# Designing a minibinder for retinoid-binding protein 7

Target, retinoid-binding protein 7: MTLRIDFATRKIAKMLKPQKVIEQNGDSFTIHTYSSLRNYSVTFKVGEEFDEDTKGLDNRKCKSLVTWDNDRLTCVQKGEKKNRGWIHWIEGDLLHLEMFCEGQVCKQTFQRA

Starting binder, 75 residues: EKKFVFKPISIEGSLESVISSLYQYQLNKDAEVELNFPDGDTIIISPVKEENGIRYVDVRVREGDSISIRRIRLN

Here is the predicted structure of the unmutated complex.
């Protein structure tokens, strides 16, 4: 059986099953992503630009800014790539995450535990 | 102070978008990642490579005797 790229995408997605833990203290957030491959965490204060370093990943350094857009937590990551960022929002017991870069969009949905 | 725990439901997107999202959180740039599945299929994600400012990984998919390779641009 010849493996198609969409098939590979579905297998990878099923295997990863990342868990999110979001900690909030006022306007300060820490977002943890835990998975079987590795864990990542980012800490920021809404409205304050920060240096984001994905050490051990792509060695990318960017200026990130998280703001509220109504009830959506929106991040713009300013660097070499255009239109890179993410959006988190809550809908009932669901957390939605949309990640984008130069027209590519990855959508993730999580359920509150 | 508040703490919220969320468990995954779904991930959707092209292979490029899924790999790019994982790159931000989960891929190790210095090591090959090998994913072995119960059905015997294997997916191998190369270390991050760079050529002329372009960063990418190679995704090698083995399904039985079939092997396919796709290059995924990260930046």
């Amino acid at each position: 059986m010849t493996l198609r790229i969409d098939f590979a995408t579905r297998k990878i997605a099923k295997m990863l099953k990342p868990q999110k833990v979001i900690e909030q203290n006022g306007d300060s957030f820490t977002i943890h992503t835990y998975s079987s491959l590795r864990n990542y965490s980012v800490t920021f204060k809404v409205g304050e630009e920060f240096d984001e370093d994905t050490k051990g990943l792509d060695n990318r350094k960017c200026k990130s800014l998280v703001t509220w857009d109504n009830d959506r937590l929106t991040c713009v990551q300013k660097g070499e790539k255009k239109n890179r960022g993410w959006i988190h929002w809550i809908e009932g017991d669901l957390l939605h995450l949309e990640m984008f870069c130069e027209g590519q969009v990855c959508k993730q949905t999580f359920q509150r535990a | 102070e508040k703490k919220f725990v969320f468990k995954p439901i779904s991930i959707e997107g092209s292979l490029e978008s899924v790999i790019s999202s994982l790159y931000q959180y989960q891929l190790n740039k210095d090591a090959e990642v090998e994913l072995n599945f119960p059905d015997g299929d294997t997916i191998i994600i190369s270390p991050v490579k760079e050529e002329n400012g372009i960063r990418y990984v190679d995704v090698r998919v083995r399904e039985g005797d079939s092997i396919s390779i796709r290059r995924i641009r990260l930046n």

The site spans the target's helical first sixteen residues, its strands around Lys20 and Thr109, and nearby loops. The binder's first strand pairs with both strands, its helix lies near target Met99 and Cys106, and its later strands meet the target's helical stretch.

All structures and effects here come from a structural model, so they are plausible predictions that no experiment has checked. Each variant is compared with the working design, the best so far.

## The binder's strands and connecting loops

What does V5L do in the binder's first strand?

Result: Little difference is expected, so Val5 stays. Leucine keeps the backbone hydrogen bond to target Ala113 but gives up valine's contacts with target Gln19 and Val21. The backbone pairing may matter more here than the choice between these side chains.

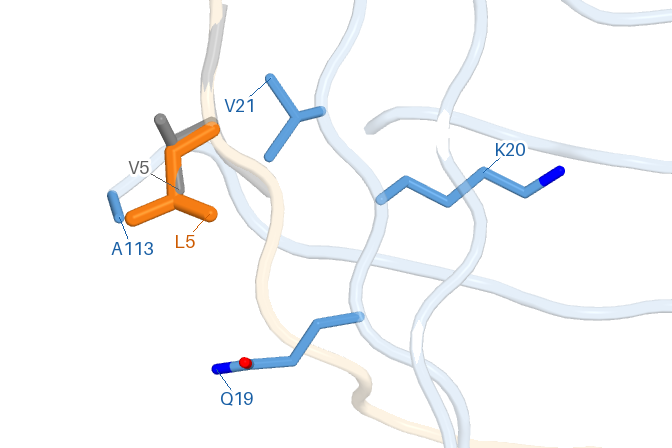
V5L near target Gln19, Val21 and Ala113, with the old side chain gray, the new one orange and target residues blue. The close-ups each come from a single predicted structure, whose polar contacts are dashed; a bond that most other predictions lack is treated as absent in the text.

How does S68T fare in the sixth strand?

Result: It is predicted to be about neutral and is set aside. Binder Ser68 only grazes target Leu3, and threonine finds no consistent partner, so little seems to be at stake.

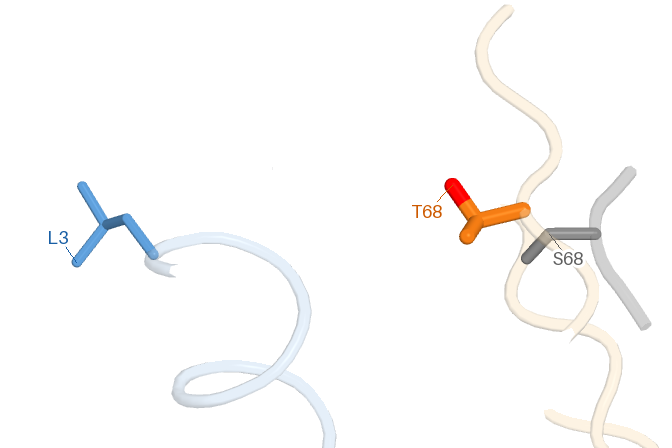
S68T beside target Leu3.

What about S14L+V61I+L74I?

Result: The combination is expected to hurt greatly, and the model cannot place the binder reliably. Beforehand, binder Ser14 hydrogen-bonds to target Gln104, Val61 touches target Leu3, and Leu74 brushes target Lys81. Leucine cannot make serine's side-chain bond, but any of the changes could be responsible.

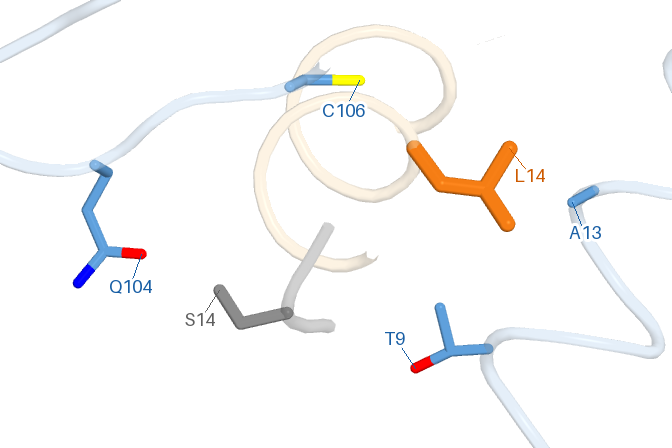
S14L overlaid on the earlier pose, with target Thr9, Ala13, Gln104 and Cys106.

## The first strand, the helix and the loop beyond

What follows from K3R+P8M+S21A+Q24R?

Result: This variant is expected to help and becomes the working design. Binder Arg3 adds a salt bridge to target Glu23. Binder Met8 forms a backbone hydrogen bond with target Pro18, plausibly because it has the amide hydrogen that proline lacks.

In the binder's helix, Ala21 keeps serine's contacts with target Met99 and Cys106. Binder Arg24 still touches target Met99 and adds hydrogen bonds to target Gln77 and the backbone of Gly85 and Phe100, despite the like charge of target Arg84 nearby. The credit cannot be divided among these changes.

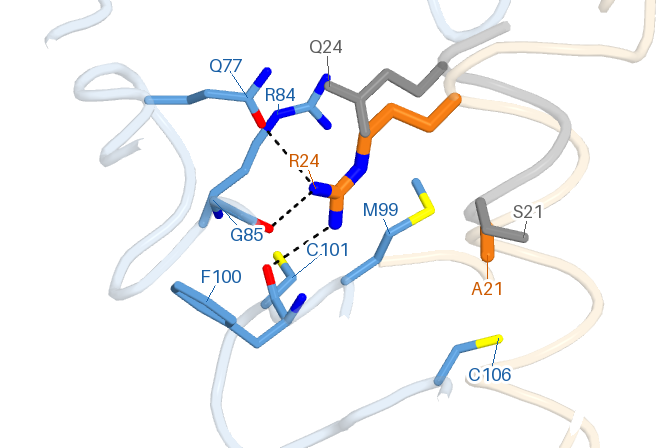
Q24R and S21A among target Gln77, Arg84, Gly85, Met99, Phe100 and Cys106.

Where does F4L+M8F+L15M+L22V lead?

Result: A large setback is expected, with no dependable binding arrangement. In the working design, binder Phe4 and Met8 pair with the backbone of target Ile22 and Pro18, while binder Leu15 and Leu22 rest against the target's helical stretch. All the replacements are hydrophobic, so shape may be the trouble, though no single culprit emerges.

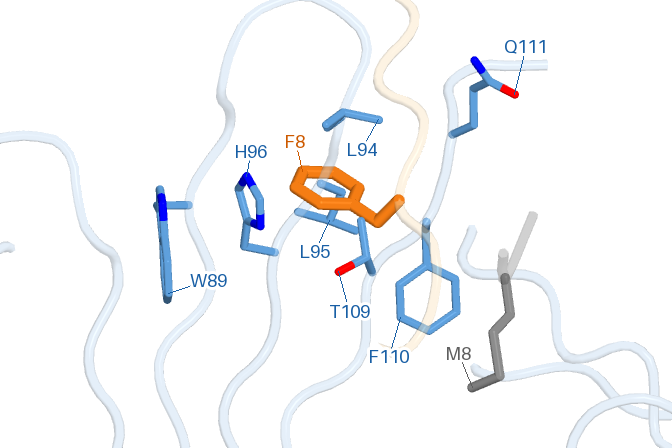
M8F overlaid on the earlier pose, with target Leu95, Thr109, Phe110 and Gln111.

Does Q26L matter in the loop after the helix?

Result: No real change is expected, and Gln26 remains. Leucine keeps the contacts with target Pro18 and Thr33 and adds Ser35. Meanwhile binder Arg24 loses its bond to target Gln77, which may offset any gain.

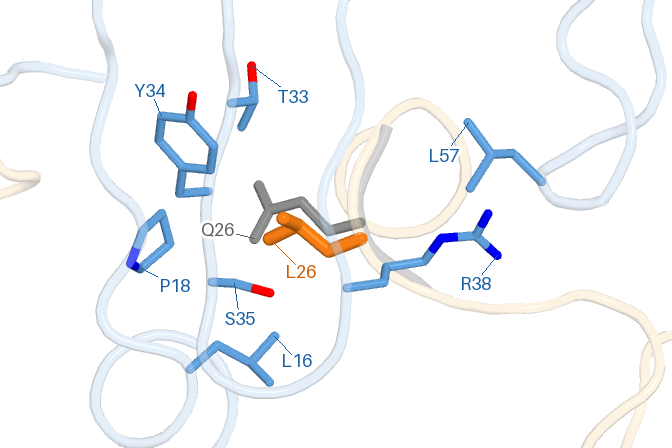
Q26L near target Pro18, Thr33 and Ser35.

What happens next door with Y25N?

Result: The change is expected to help and joins the working design. Binder Tyr25 touches target Thr33, Tyr40 and Met99 and hydrogen-bonds to Gln77; asparagine keeps only Thr33. Elsewhere, binder Gln26 gains target Leu16 and binder Leu15 gains target Asp6. The local contacts do not explain the benefit, but a smaller residue may let the surrounding chain settle better.

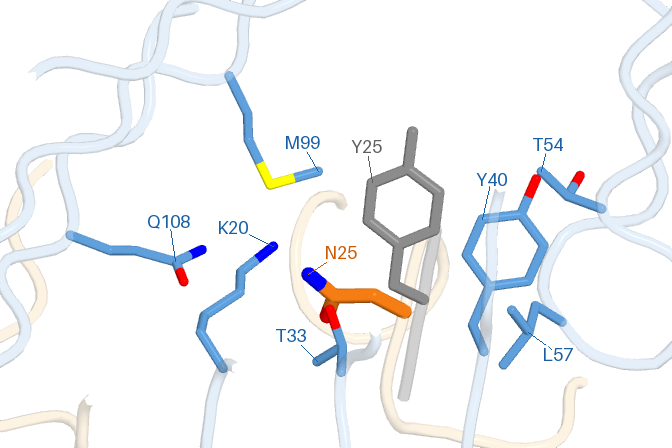
Y25N with target Thr33, Tyr40 and Met99.

## The binder's tail and other contact patches

How does V5Y+V18Y+I43A+N75F compare?

Result: It is expected to hurt, so it is dropped. Binder Tyr18 makes fuller contact than valine with target Thr9 and Cys106, and binder Phe75 reaches target Gln104 but loses the backbone bond to target Arg60. Binder Tyr5 loses target Gln19, and Ala43 no longer reaches target Ala8 and Ile12. Stripping that hydrophobic contact is one possible cost among several.

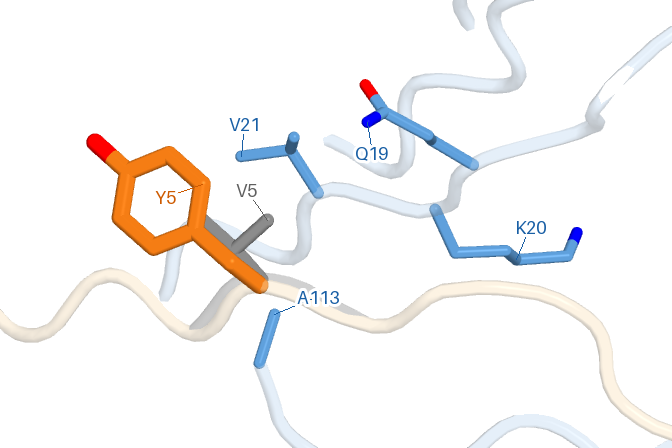
V5Y near target Gln19, Val21 and Ala113.

What is the effect of Q26Y+K29D+N75Q?

Result: These changes are expected to hurt and are not kept. Binder Tyr26 gains hydrogen bonds to target Ser35 and Gln108. However, binder Asp29 only skims the target where lysine lay against Leu57 and Asn59, and binder Gln75 loses the backbone bond to target Arg60. The new bonds apparently do not make up for the rest.

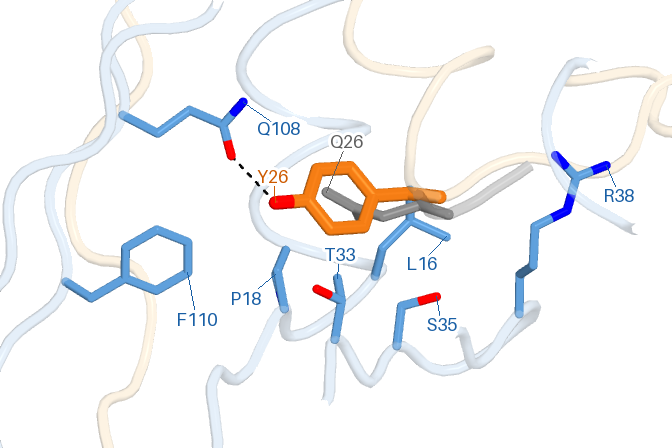
Q26Y among target Pro18, Thr33, Ser35 and Gln108.

And S10A+E16H+D41L+N75H?

Result: The set is expected to hurt badly and is discarded. The binder shifts, and each changed position loses a polar link to the target: Ser10's side-chain bond to target Thr109, Glu16's bond to target Gln104, Asp41's salt bridge to target Arg4, and Asn75's backbone bond to target Arg60. Their combined loss may leave the binder poorly anchored.

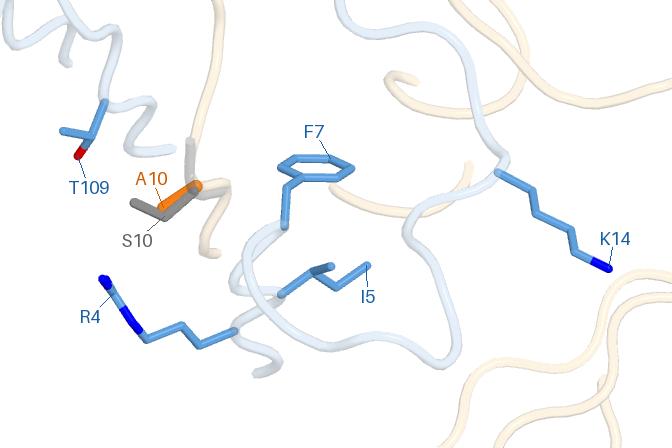
S10A with target Phe7, Lys14 and Thr109.

What does N75Q do alone?

Result: This single change is expected to hurt, so Asn75 stays. Glutamine keeps the backbone bond to target Arg60 and the contact with Cys101, and adds target Glu102 and Gln104. The contacts do not account for the decline. It does suggest that N75Q contributed to the earlier result with Q26Y+K29D.

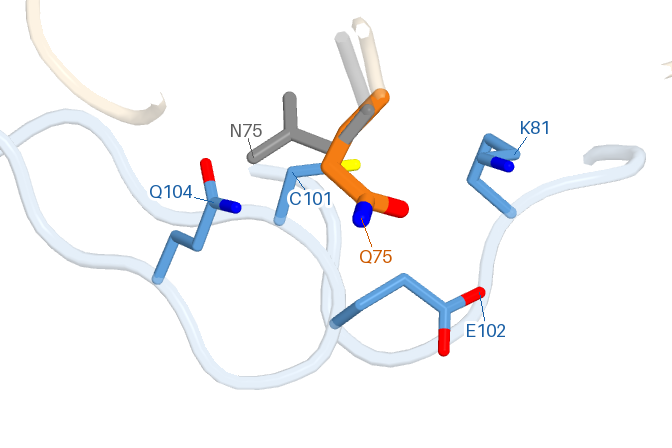
N75Q beside target Cys101, Glu102 and Gln104.

How does E1Q+K2L+I9V+R55K turn out?

Result: The variant is expected to hurt and is left behind. Binder position 1 remains marginal, while Leu2 and Val9 preserve backbone pairing with target Gln24 and Thr109. Binder Lys55 loses arginine's hydrogen bond to the backbone of target Asp58 yet stays near positively charged target Arg60. Keeping a repulsion without the compensating bond may be the cost, though this change is not tested alone.

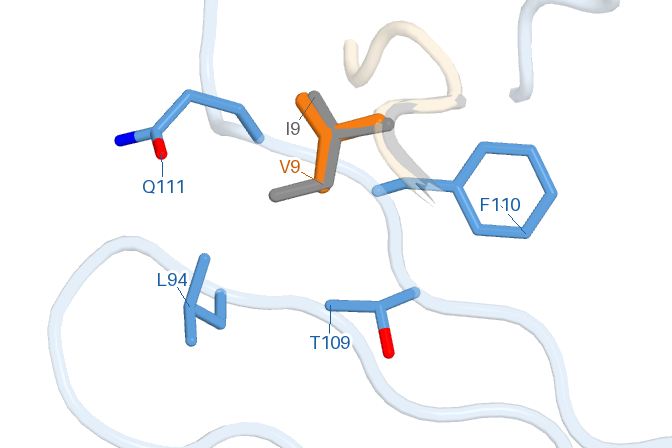
I9V against target Thr109, Phe110 and Gln111.

What comes of I11T+L15M+Q26S+N75G?

Result: Together they are expected to hurt, and none is adopted. Binder Thr11 trades isoleucine's contacts with target Ala13, Cys106 and Gln108 for a hydrogen bond to the target Lys107 backbone. Binder Met15 adds target Ile5, but Ser26 only brushes glutamine's former neighbors and Gly75 loses target Cys101. The smaller side chains may leave the interface underfilled.

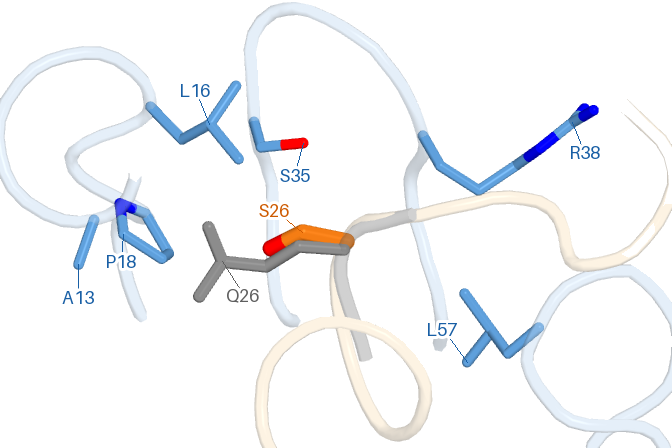
Q26S near target Leu16, Pro18 and Ser35.

## Around the target's helical stretch and central loops

What does S17A+K29D+L35F bring?

Result: It is expected to hurt, leaving the working design as it is. Binder Ala17 loses serine's hydrogen bond to the target Val105 backbone. Binder Asp29 forms a salt bridge with target Arg38, and binder Phe35 adds target Ile5 to leucine's Ile12 and Met15. The binder also shifts, so these gains may come at the expense of the overall fit.

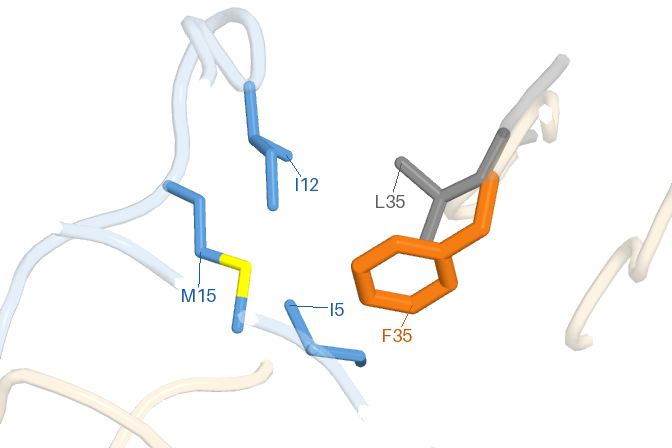
L35F with target Ile5, Ile12 and Met15, the old binder overlaid on the new pose.

How about I11Q+I19H+I43E?

Result: This is expected to hurt severely, leaving the binder's position uncertain. Binder Ile11 had touched target Ala13, Cys106 and Gln108, Ile19 target Thr9, and Ile43 target Ala8 and Ile12. Polar replacements probably suit these largely nonpolar contacts poorly, and could also disturb the binder's own fold.

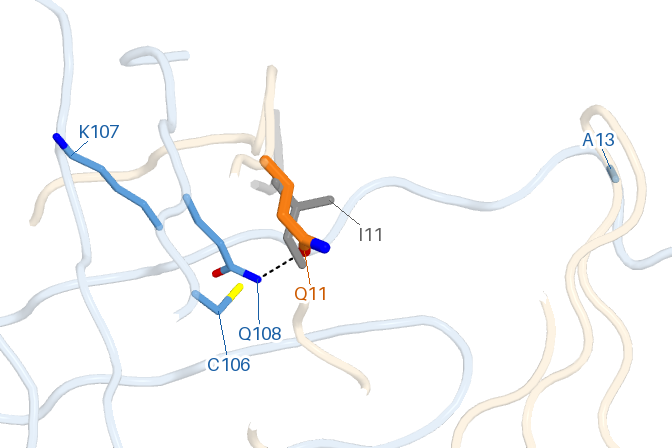
I11Q near target Ala13, Cys106, Lys107 and Gln108.

What happens with L15N+F37E+D41M?

Result: The trio is expected to help and is carried forward. Binder Asn15 keeps leucine's neighbors, target Asp6 and Thr9, and now hydrogen-bonds to both. Binder Glu37 retains phenylalanine's contacts with target Lys11 and Met15, while Met41 exchanges aspartate's salt bridge to target Arg4 for contact with target Lys11. Matching a polar side chain to polar neighbors is a reasonable explanation, but no variant separates the changes.

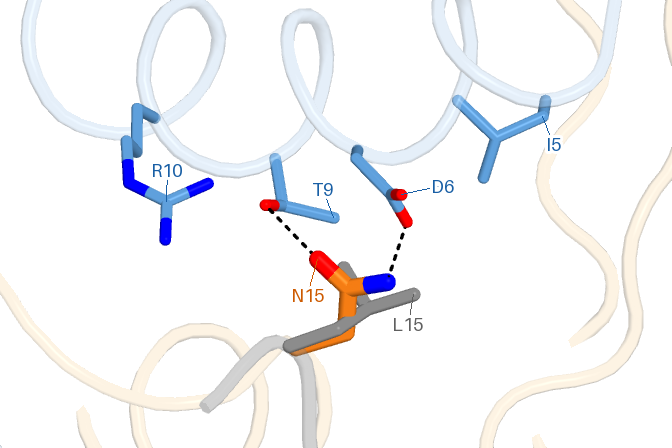
L15N beside target Ile5, Asp6, Thr9 and Arg10.

What does reversing a charge with R24E do?

Result: It is expected to hurt greatly, so Arg24 stays. Glutamate still touches target Met99 and gains a backbone bond to target Arg38, but loses the bonds to target Gln77, Gly85 and Phe100. Arginine's reach and hydrogen-bond donors seem to outweigh any repulsion from target Arg84.

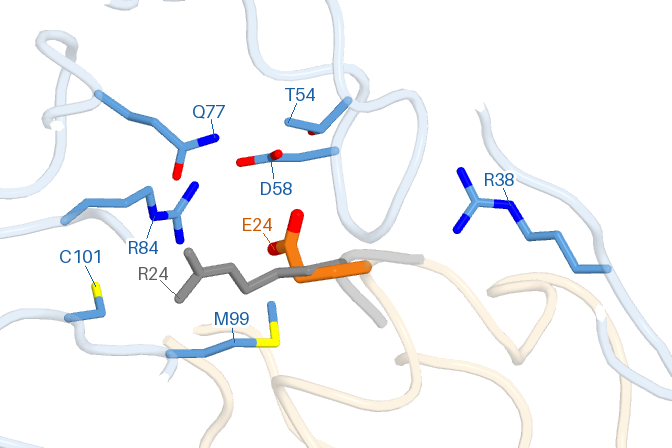
R24E among target Arg38, Gln77, Arg84 and Met99.

What does L27K do in the nearby loop?

Result: A large loss is expected, and Leu27 is retained. Leucine rests against target Leu16, whereas lysine lies by target Leu57. Binder Ala21 and Leu22 also lose target Met99 and Ile12, respectively. The hydrophobic leucine may hold this loop and the adjoining helix in place.

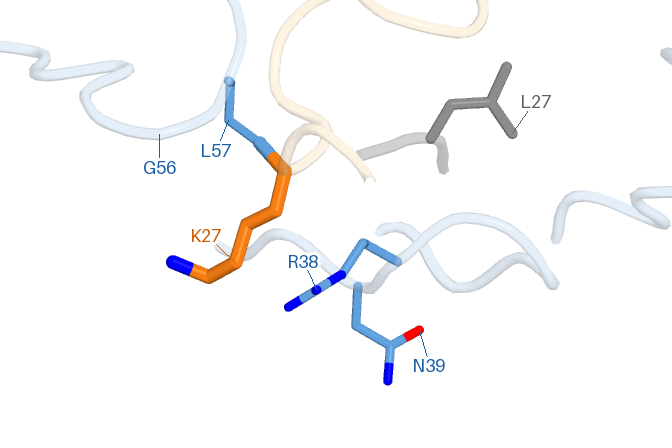
L27K with target Arg38, Gly56 and Leu57, the old binder overlaid on the new pose.

## The whole interface

The best design overall carries K3R+P8M+L15N+S21A+Q24R+Y25N+F37E+D41M. It is predicted to be far better than the start, with a confidently modelled interface.

Final binder: EKRFVFKMISIEGSNESVISALYRNQLNKDAEVELNEPDGMTIIISPVKEENGIRYVDVRVREGDSISIRRIRLN

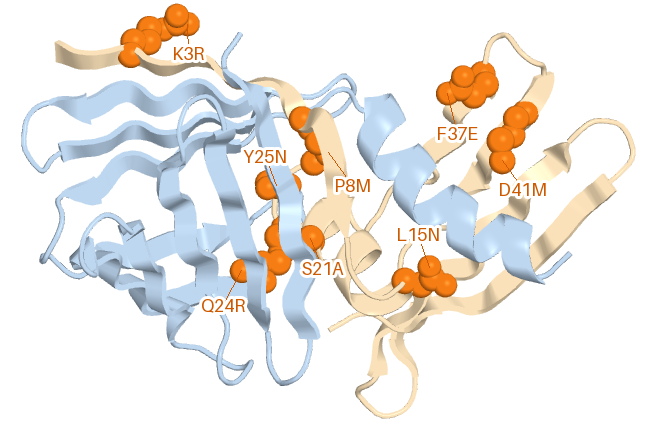
The final complex, with the target pale blue, the binder pale orange and side chains that differ from the start as orange spheres.

The predictions favor a first strand that pairs its backbone with the target's strands, with binder Phe6 and Met8 against target Phe110 and binder Arg3 beside target Glu23. They also favor hydrophobic side chains at binder positions 11, 22, 35 and 43, facing the target's helical stretch, and hydrogen-bonding ones at 14, 15 and 17. Support for these preferences comes from contacts and grouped changes.

Single changes give firmer guidance on the binder: arginine over glutamate at 24, asparagine over tyrosine at 25, leucine over lysine at 27, and asparagine over glutamine at 75. Positions 5, 26 and 68 tolerate the single substitutions tried. The predictions argue against replacing several hydrophobic contacts with polar groups, removing several polar links at once, or assuming that a larger side chain with more contacts will help.